The target was the HlyD family type I secretion membrane fusion protein from Ignavibacteria, or possibly one domain of it.

Target sequence: MKILIVDDSARMRNMIKSMVRLKQKPQDTLEFFECSDGTDAINEYEKIHPDWLLMDIAMKNMNGLDASAIIKKRFPEAKIIIITNYDDAQFRLRALQSGIVHYILKENLNQIQEIINEPNLKRTF

Starting minibinder sequence: QDLEKMLKELEKEFREVVKSIKKRAKNPGNNPEGKKEFRKEKLMLRVLKQILKMIREKIKKQRRRRR

Predicted starting complex, target first:
């Protein structure tokens, strides 16, 4: 399983990796890839074709919602989880309008495991 | 899974974040960057507490399975 993590904080990326590893199924092999900005995430997605993209919203050069919308339009099969500090109804609506059904607050990282381990279970905002 | 290595590394991260929070509380910056960093550190502390709890529970479960 290939996971691309996009967040401008190396410490936060390490916490996300730790959370995913804690609930890893025994049969799965985890491979993590990392970016620090939305502009790089588009190119890295095209190169890697990860099974999951974990995307922060607030980044310096490109907003994670904008990057996710571009990726989802070019690669409709993309599985994207927004992971953010912002509990904002407009951001949730923009994500949903781009076809992104997983929106997690950073204080609720434990929810990543439920999404990745149960991909057939649809989650609403 | 190398849970005990993860625990050791994350406990170290926890202590470093606590030290940084204490240092900022004693020497508060008047600039916007200092306030942003303080809020990020508090969030990281909450996340670390959650992860550490989960790792400790999983290690305890593994130890119960030993002969």
């Amino acid at each position: 399983m290939k996971i691309l993590i996009v967040d401008d904080s190396a410490r936060m990326r390490n916490m996300i990796k730790s959370m995913v590893r804690l609930k890893q199924k025994p049969q799965d092999t985890l491979e993590f890839f990392e970016c620090s900005d939305g502009t790089d995430a588009i190119n890295e997605y095209e190169k890697i074709h990860p099974d999951w993209l974990l995307m922060d919203i607030a980044m310096k050069n490109m907003n994670g919602l904008d990057a996710s919308a571009i990726i989802k339009k070019r690669f409709p099969e993309a599985k994207i989880i927004i992971i953010t500090n912002y509990d904002d109804a407009q951001f949730r609506l923009r994500a949903l309008q781009s076809g992104i059904v997983h929106y997690i607050l950073k204080e609720n990282l434990n929810q990543i495991q439920e999404i990745i381990n149960e991909p057939n279970l649809k989650r609403t905002f | 899974q190398d849970l005990e290595k993860m625990l050791k590394e994350l406990e170290k991260e926890f202590r470093e974040v606590v030290k940084s929070i204490k240092k900022r509380a004693k020497n508060p910056g008047n600039n916007p960057e200092g306030k942003k960093e303080f809020r990020k550190e508090k969030l990281m502390l909450r996340v670390l507490k959650q992860i550490l709890k989960m790792i400790r529970e999983k290690i305890k479960k593994q130890r119960r399975r030993r002969r």

All structures and outcomes here came from computed predictions of the interface, and no affinity was measured.

The first candidate carried the swap R46→K in the binder's second helix, and in the prediction it seemed to bind about as strongly as the starting design. R46 had no steady partner, whereas the lysine formed a salt bridge with target E107. The new charge pair brought no evident gain, and the starting sequence remained the working design.

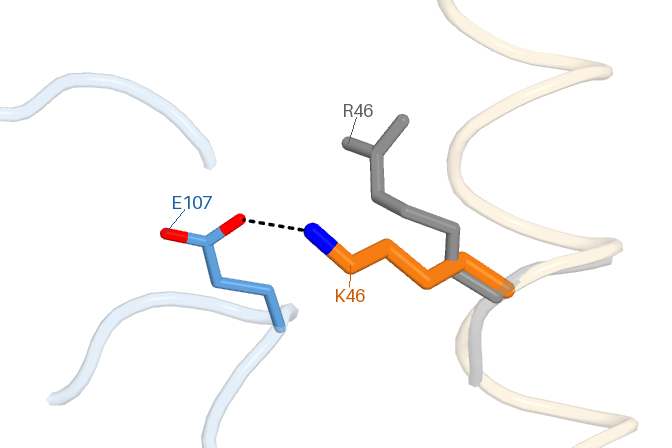
R46→K beside target E107, with the old side chain in gray, the new one in orange and the target in blue. Only one of the repeated predictions is pictured each time, with dashes for its possible hydrogen bonds; only those that persist from model to model count as bonds in the text.

Applied together, L10→M in the first helix and I51→L in the second were predicted to be highly beneficial for binding. L10 had met only target S18, while the longer methionine also reached N14 and M15. Position 51 kept target M15 and M19, and binder E13 gained a hydrogen bond to target N14. A closer fit along this target helix was a plausible cause, though neither swap could be credited alone. Both entered the working design.

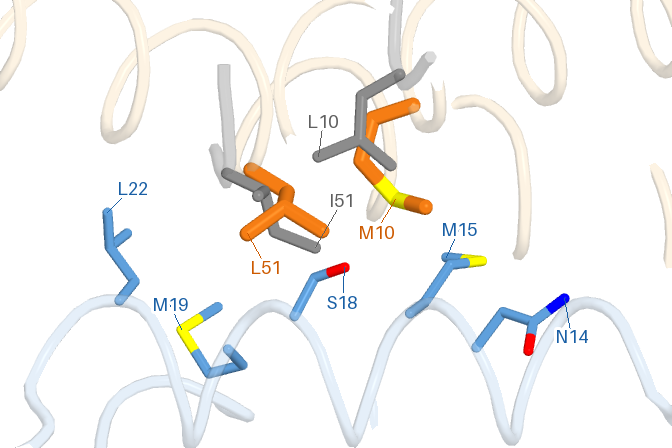
L10→M and I51→L with target N14, M15, S18, M19 and L22.

Versus the working design, M54→V was modelled to bind far worse. From the second helix, M54 had spanned target M19, L22 and N110, but valine reached only L22. The short, branched side chain probably left this largely hydrophobic patch underfilled. New hydrogen bonds from binder Q50 to the target backbone did not compensate, and methionine stayed.

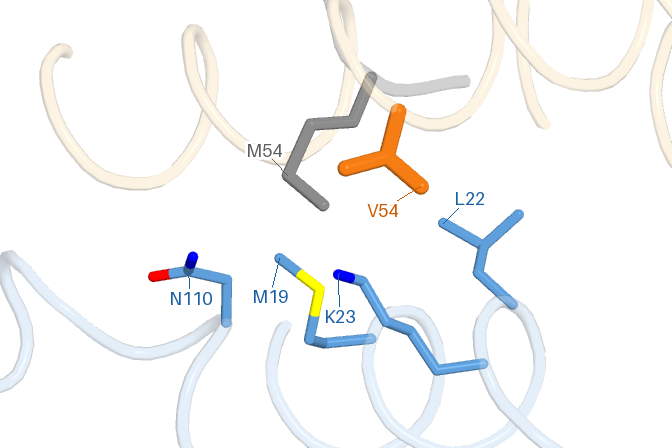
M54→V with target M19, L22, K23 and N110.

In silico, R46→K with V47→I left affinity essentially unaltered. In the working design R46 now formed a salt bridge with target E107, which the lysine only grazed. Next door, isoleucine kept valine's contacts with target M15 and L109 and added M12 and K106. The loss and gain may have cancelled, or both may have mattered little. Neither swap was kept.

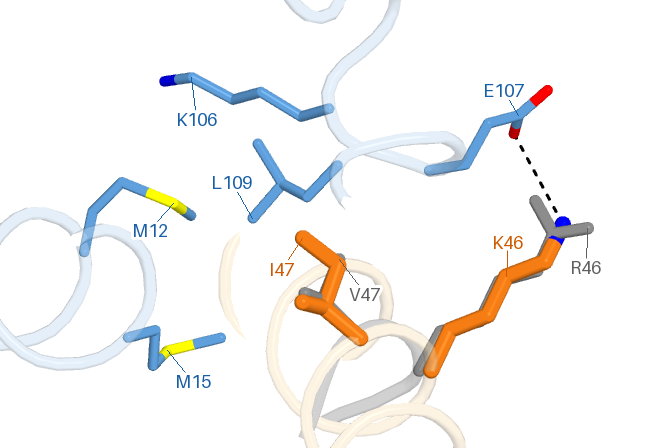
R46→K and V47→I with target M12, M15, K106, E107 and L109.

With E13→D and L51→I applied, predicted binding was reduced. The shorter aspartate in the first helix preserved the salt bridge to target R11 but lost the hydrogen bond to N14. Isoleucine still lay against target M15 and M19, while binder M10 lost its hold on target M15 and S18. Either the shorter reach or the altered branching could have loosened the fit, and both swaps were dropped.

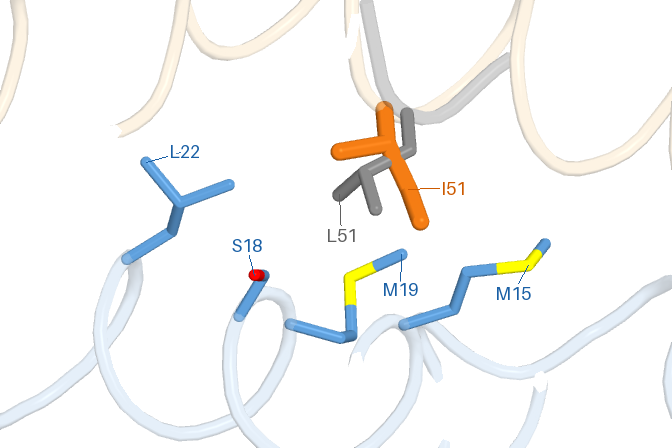
L51→I with target M15, S18, M19 and L22.

The candidate carrying L51→F and K58→F seemed, by computation, to bind far less strongly than the working design. L51 had rested on target M15 and M19, and K58, farther along the same helix, had touched target L22 and hydrogen-bonded to its backbone. The variant could not be placed reliably, so its contacts were unknown. Crowding by the rings or loss of that hydrogen bond might have contributed, and neither swap was retained.

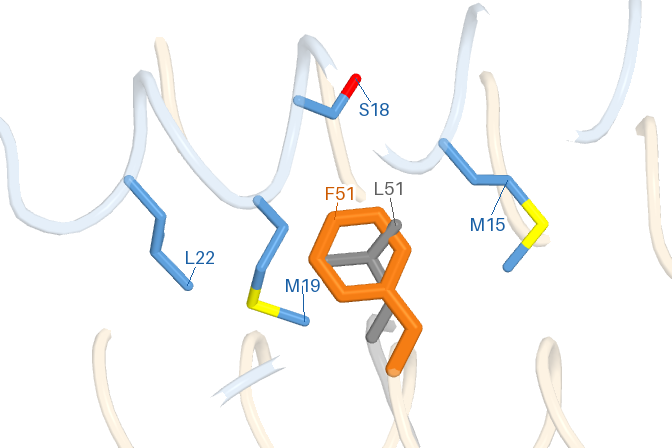
L51→F with target M15, S18, M19 and L22.

Applied to this binder, E13→F and L48→F were predicted to be severely detrimental. E13 had engaged target R11 and N14, and L48 in the second helix had covered target M15. Again no dependable binding arrangement emerged. Phenylalanine could not supply glutamate's charge or hydrogen bond and may have been too bulky at position 48, but these effects could not be separated. The working design stood.

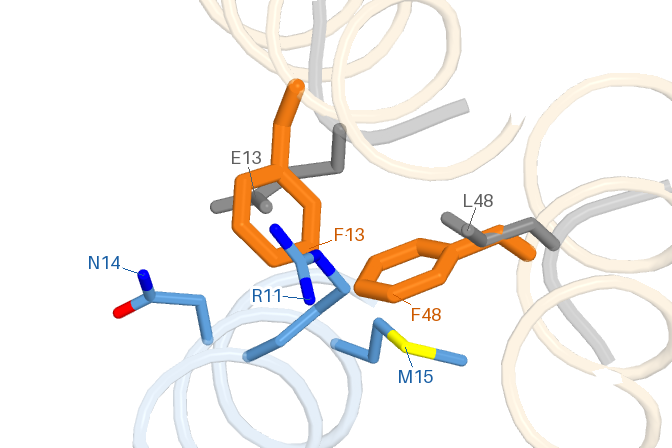
E13→F and L48→F laid onto the working design's pose, with target R11, N14 and M15.

Compared with the working design, Q1→Y with M54→L was expected to bind worse. Tyrosine gave the binder's previously unengaged N-terminal residue a contact with target R21. Leucine, however, held only target M19, giving up L22 and N110. Together with the valine result, this suggested that position 54 needed methionine's reach as well as its hydrophobicity. The pair was set aside.

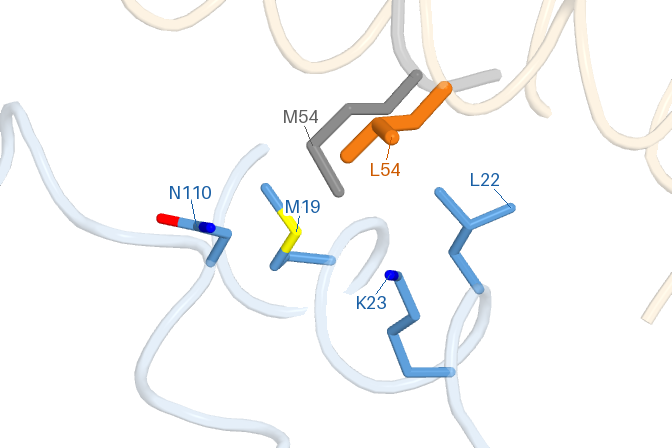
M54→L with target M19, L22, K23 and N110.

In silico, L43→D with M44→L, both in the second helix, lowered affinity. Aspartate stayed against target N85 and K106, as leucine had, and added a hydrogen bond and a salt bridge to them, respectively. Position 44 still touched target R11 and M12, but binder M6, M10 and E13 each lost some packing. Those losses, or the cost of stripping water from a carboxylate, may have outweighed the new polar bonds. Neither swap went forward.

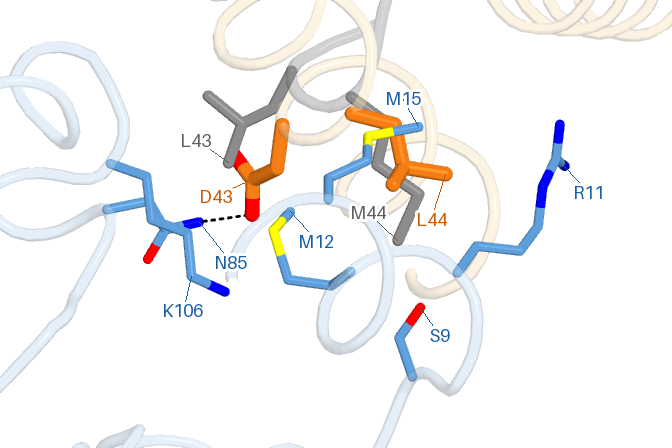
L43→D and M44→L with target S9, R11, M12, M15, N85 and K106.

With M6→A and L51→F in place, computed binding was sharply reduced. M6 in the first helix had stretched across target S18, R21 and L22, a surface alanine could hardly cover, and L51 had sat against target M15 and M19. No trustworthy complex was obtained, and the candidate was discarded. Both candidates containing F51 had now fared badly, hinting that the ring did not fit, although each also changed another interface residue.

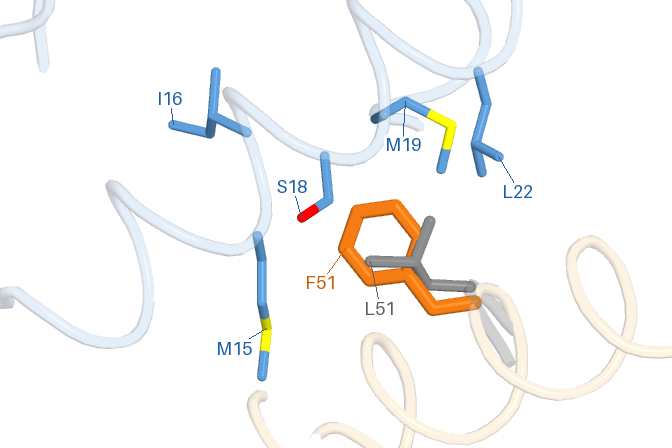
L51→F with target M15, I16, S18, M19 and L22.

The Q50→M candidate appeared in the model to bind more strongly than the working design. Glutamine, in the second helix, had only brushed target E107 and N110, whereas methionine settled against L109 and N110. A flexible nonpolar side chain probably extended the hydrophobic interface onto target L109. Because this swap came alone, the gain could be assigned to it, and it joined the working design.

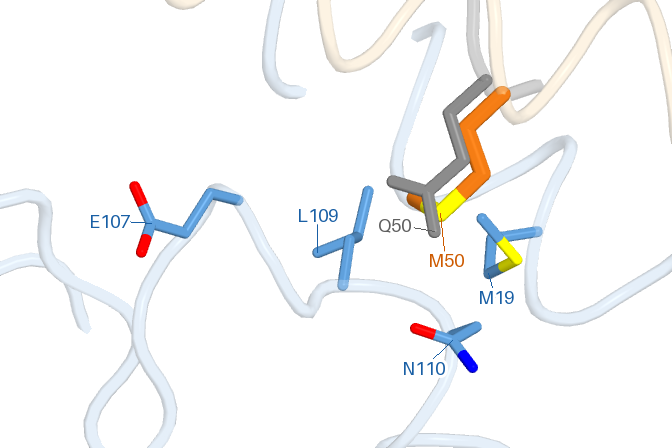
Q50→M with target M19, E107, L109 and N110.

Introduced together, L3→Y and M44→Y were predicted to benefit binding. Near the start of the first helix, tyrosine leaned on target L22, which leucine had scarcely reached. Y44 kept methionine's contacts with target R11, M12 and M15 and added a hydrogen bond to S9, plausibly because tyrosine offered both a broad ring and a hydroxyl. Binder K58 lost its hydrogen bond to the backbone of target L22. Both swaps were carried forward, their separate contributions unknown.

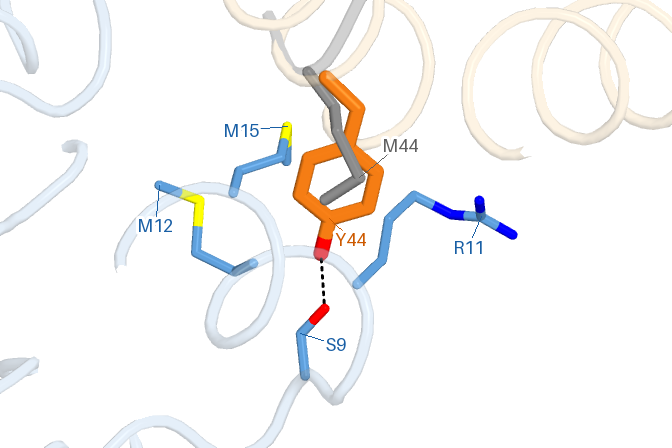
M44→Y with target S9, R11, M12 and M15.

Versus this working design, Q1→N with L51→M was computed to bind far worse. Asparagine lost only a faint contact with target Q24, and methionine met the same target residues as leucine, M15, S18 and M19. The first helix, however, changed partners: binder Y3 and M6 left target L22, while binder M10 moved onto it. The shape at position 51 may have influenced how the whole binder sat. Neither swap was adopted.

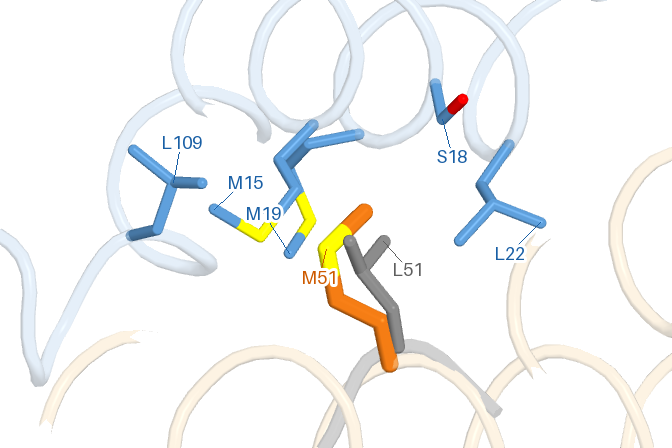
L51→M with target M15, S18, M19, L22 and L109.

In silico, R24→K with V47→I made no appreciable difference to affinity. Binder position 24, in the first helix, had no lasting target contact with either side chain. Isoleucine at 47 kept target M15 and traded L109 for M12 and K106, apparently an even exchange. The working design was unchanged.

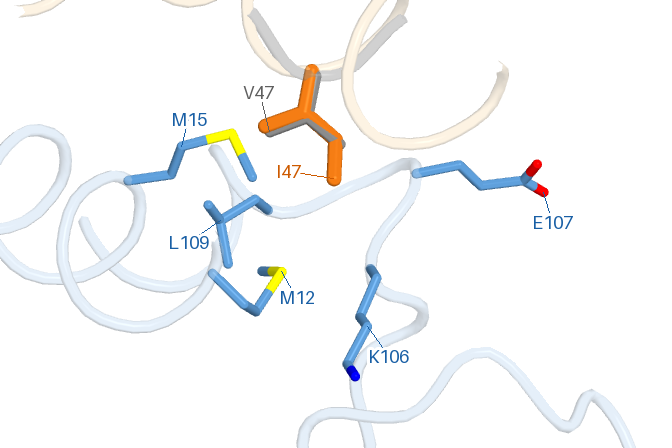
V47→I with target M12, M15, K106, E107 and L109.

With R46→K and V47→I applied to the current working design, predicted binding was greatly reduced. The salt bridge to target E107 dwindled to a marginal contact, and isoleucine again traded target L109 for M12 and K106. Binder Y3 lost target L22, and binder M6 lost target S18 and R21. This pair had been neutral before positions 3, 44 and 50 changed, so its effect evidently depended on the surrounding sequence. It was not kept.

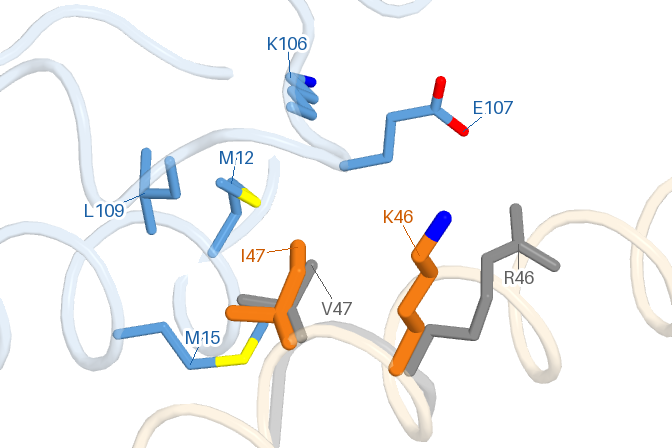
R46→K and V47→I with target M12, M15, K106, E107 and L109.

The candidate with R46→K alone seemed, in the prediction, to bind far less strongly than the working design. Lysine preserved the salt bridge to target E107, so the local contacts did not explain the drop. Farther away, binder Y3 and M6 lost target L22 while binder M10 gained it, suggesting a shift in seating. A swap tolerated in the starting design was costly here, and arginine stayed.

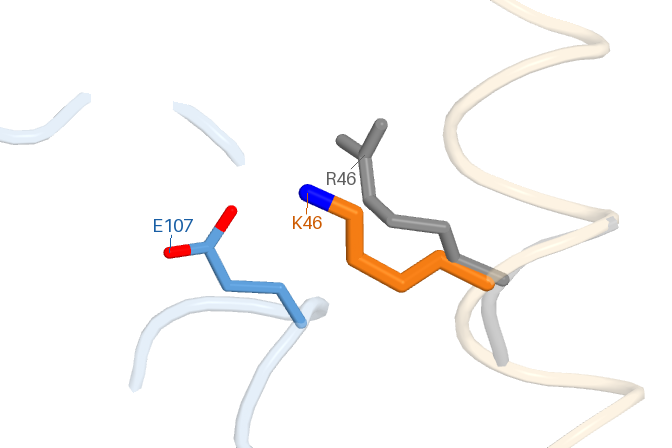
R46→K with target E107.

The best design overall combined L3→Y, L10→M, M44→Y, Q50→M and I51→L. It had a confidently modelled interface and was predicted to bind far better than the starting design.

Final sequence: QDYEKMLKEMEKEFREVVKSIKKRAKNPGNNPEGKKEFRKEKLYLRVLKMLLKMIREKIKKQRRRRR

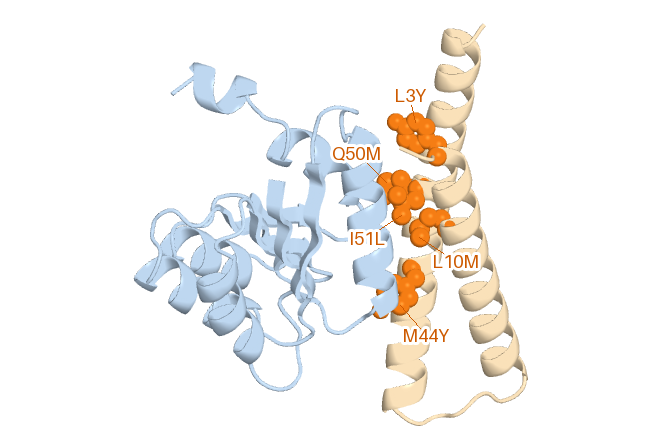
The whole final complex, with the target in pale blue, the binder in pale orange and the side chains that differ from the start as orange spheres.

For this target, the predictions favored a hydrophobic face, built from both binder helices, over target M15, M19, L22 and L109. Binder Y3, M6, M10, V47, L48, M50, L51, M54 and I55 supplied it. The clearest evidence was for long, flexible methionines at positions 50 and 54, each tested alone. M10 with L51, and Y3 with Y44, were favored as pairs.

Around that face, the favored design matched the target's polar groups. Binder E13 and E16 paired with target R11, and E13 was long enough to reach target N14 as well. Binder Y44 hydrogen-bonded to target S9, and binder R46 paired with target E107.

The predictions argued against shorter side chains at binder position 54 and, in the final sequence, lysine at 46. With less certainty, because the swaps came in pairs, they also disfavored replacing L51 or E13, trimming M6, placing phenylalanine at 48 or 58, and combining aspartate at 43 with leucine at 44. Added polar bonds did not guarantee better predicted binding, and even a conservative swap needed judging afresh once the rest of the binder had changed.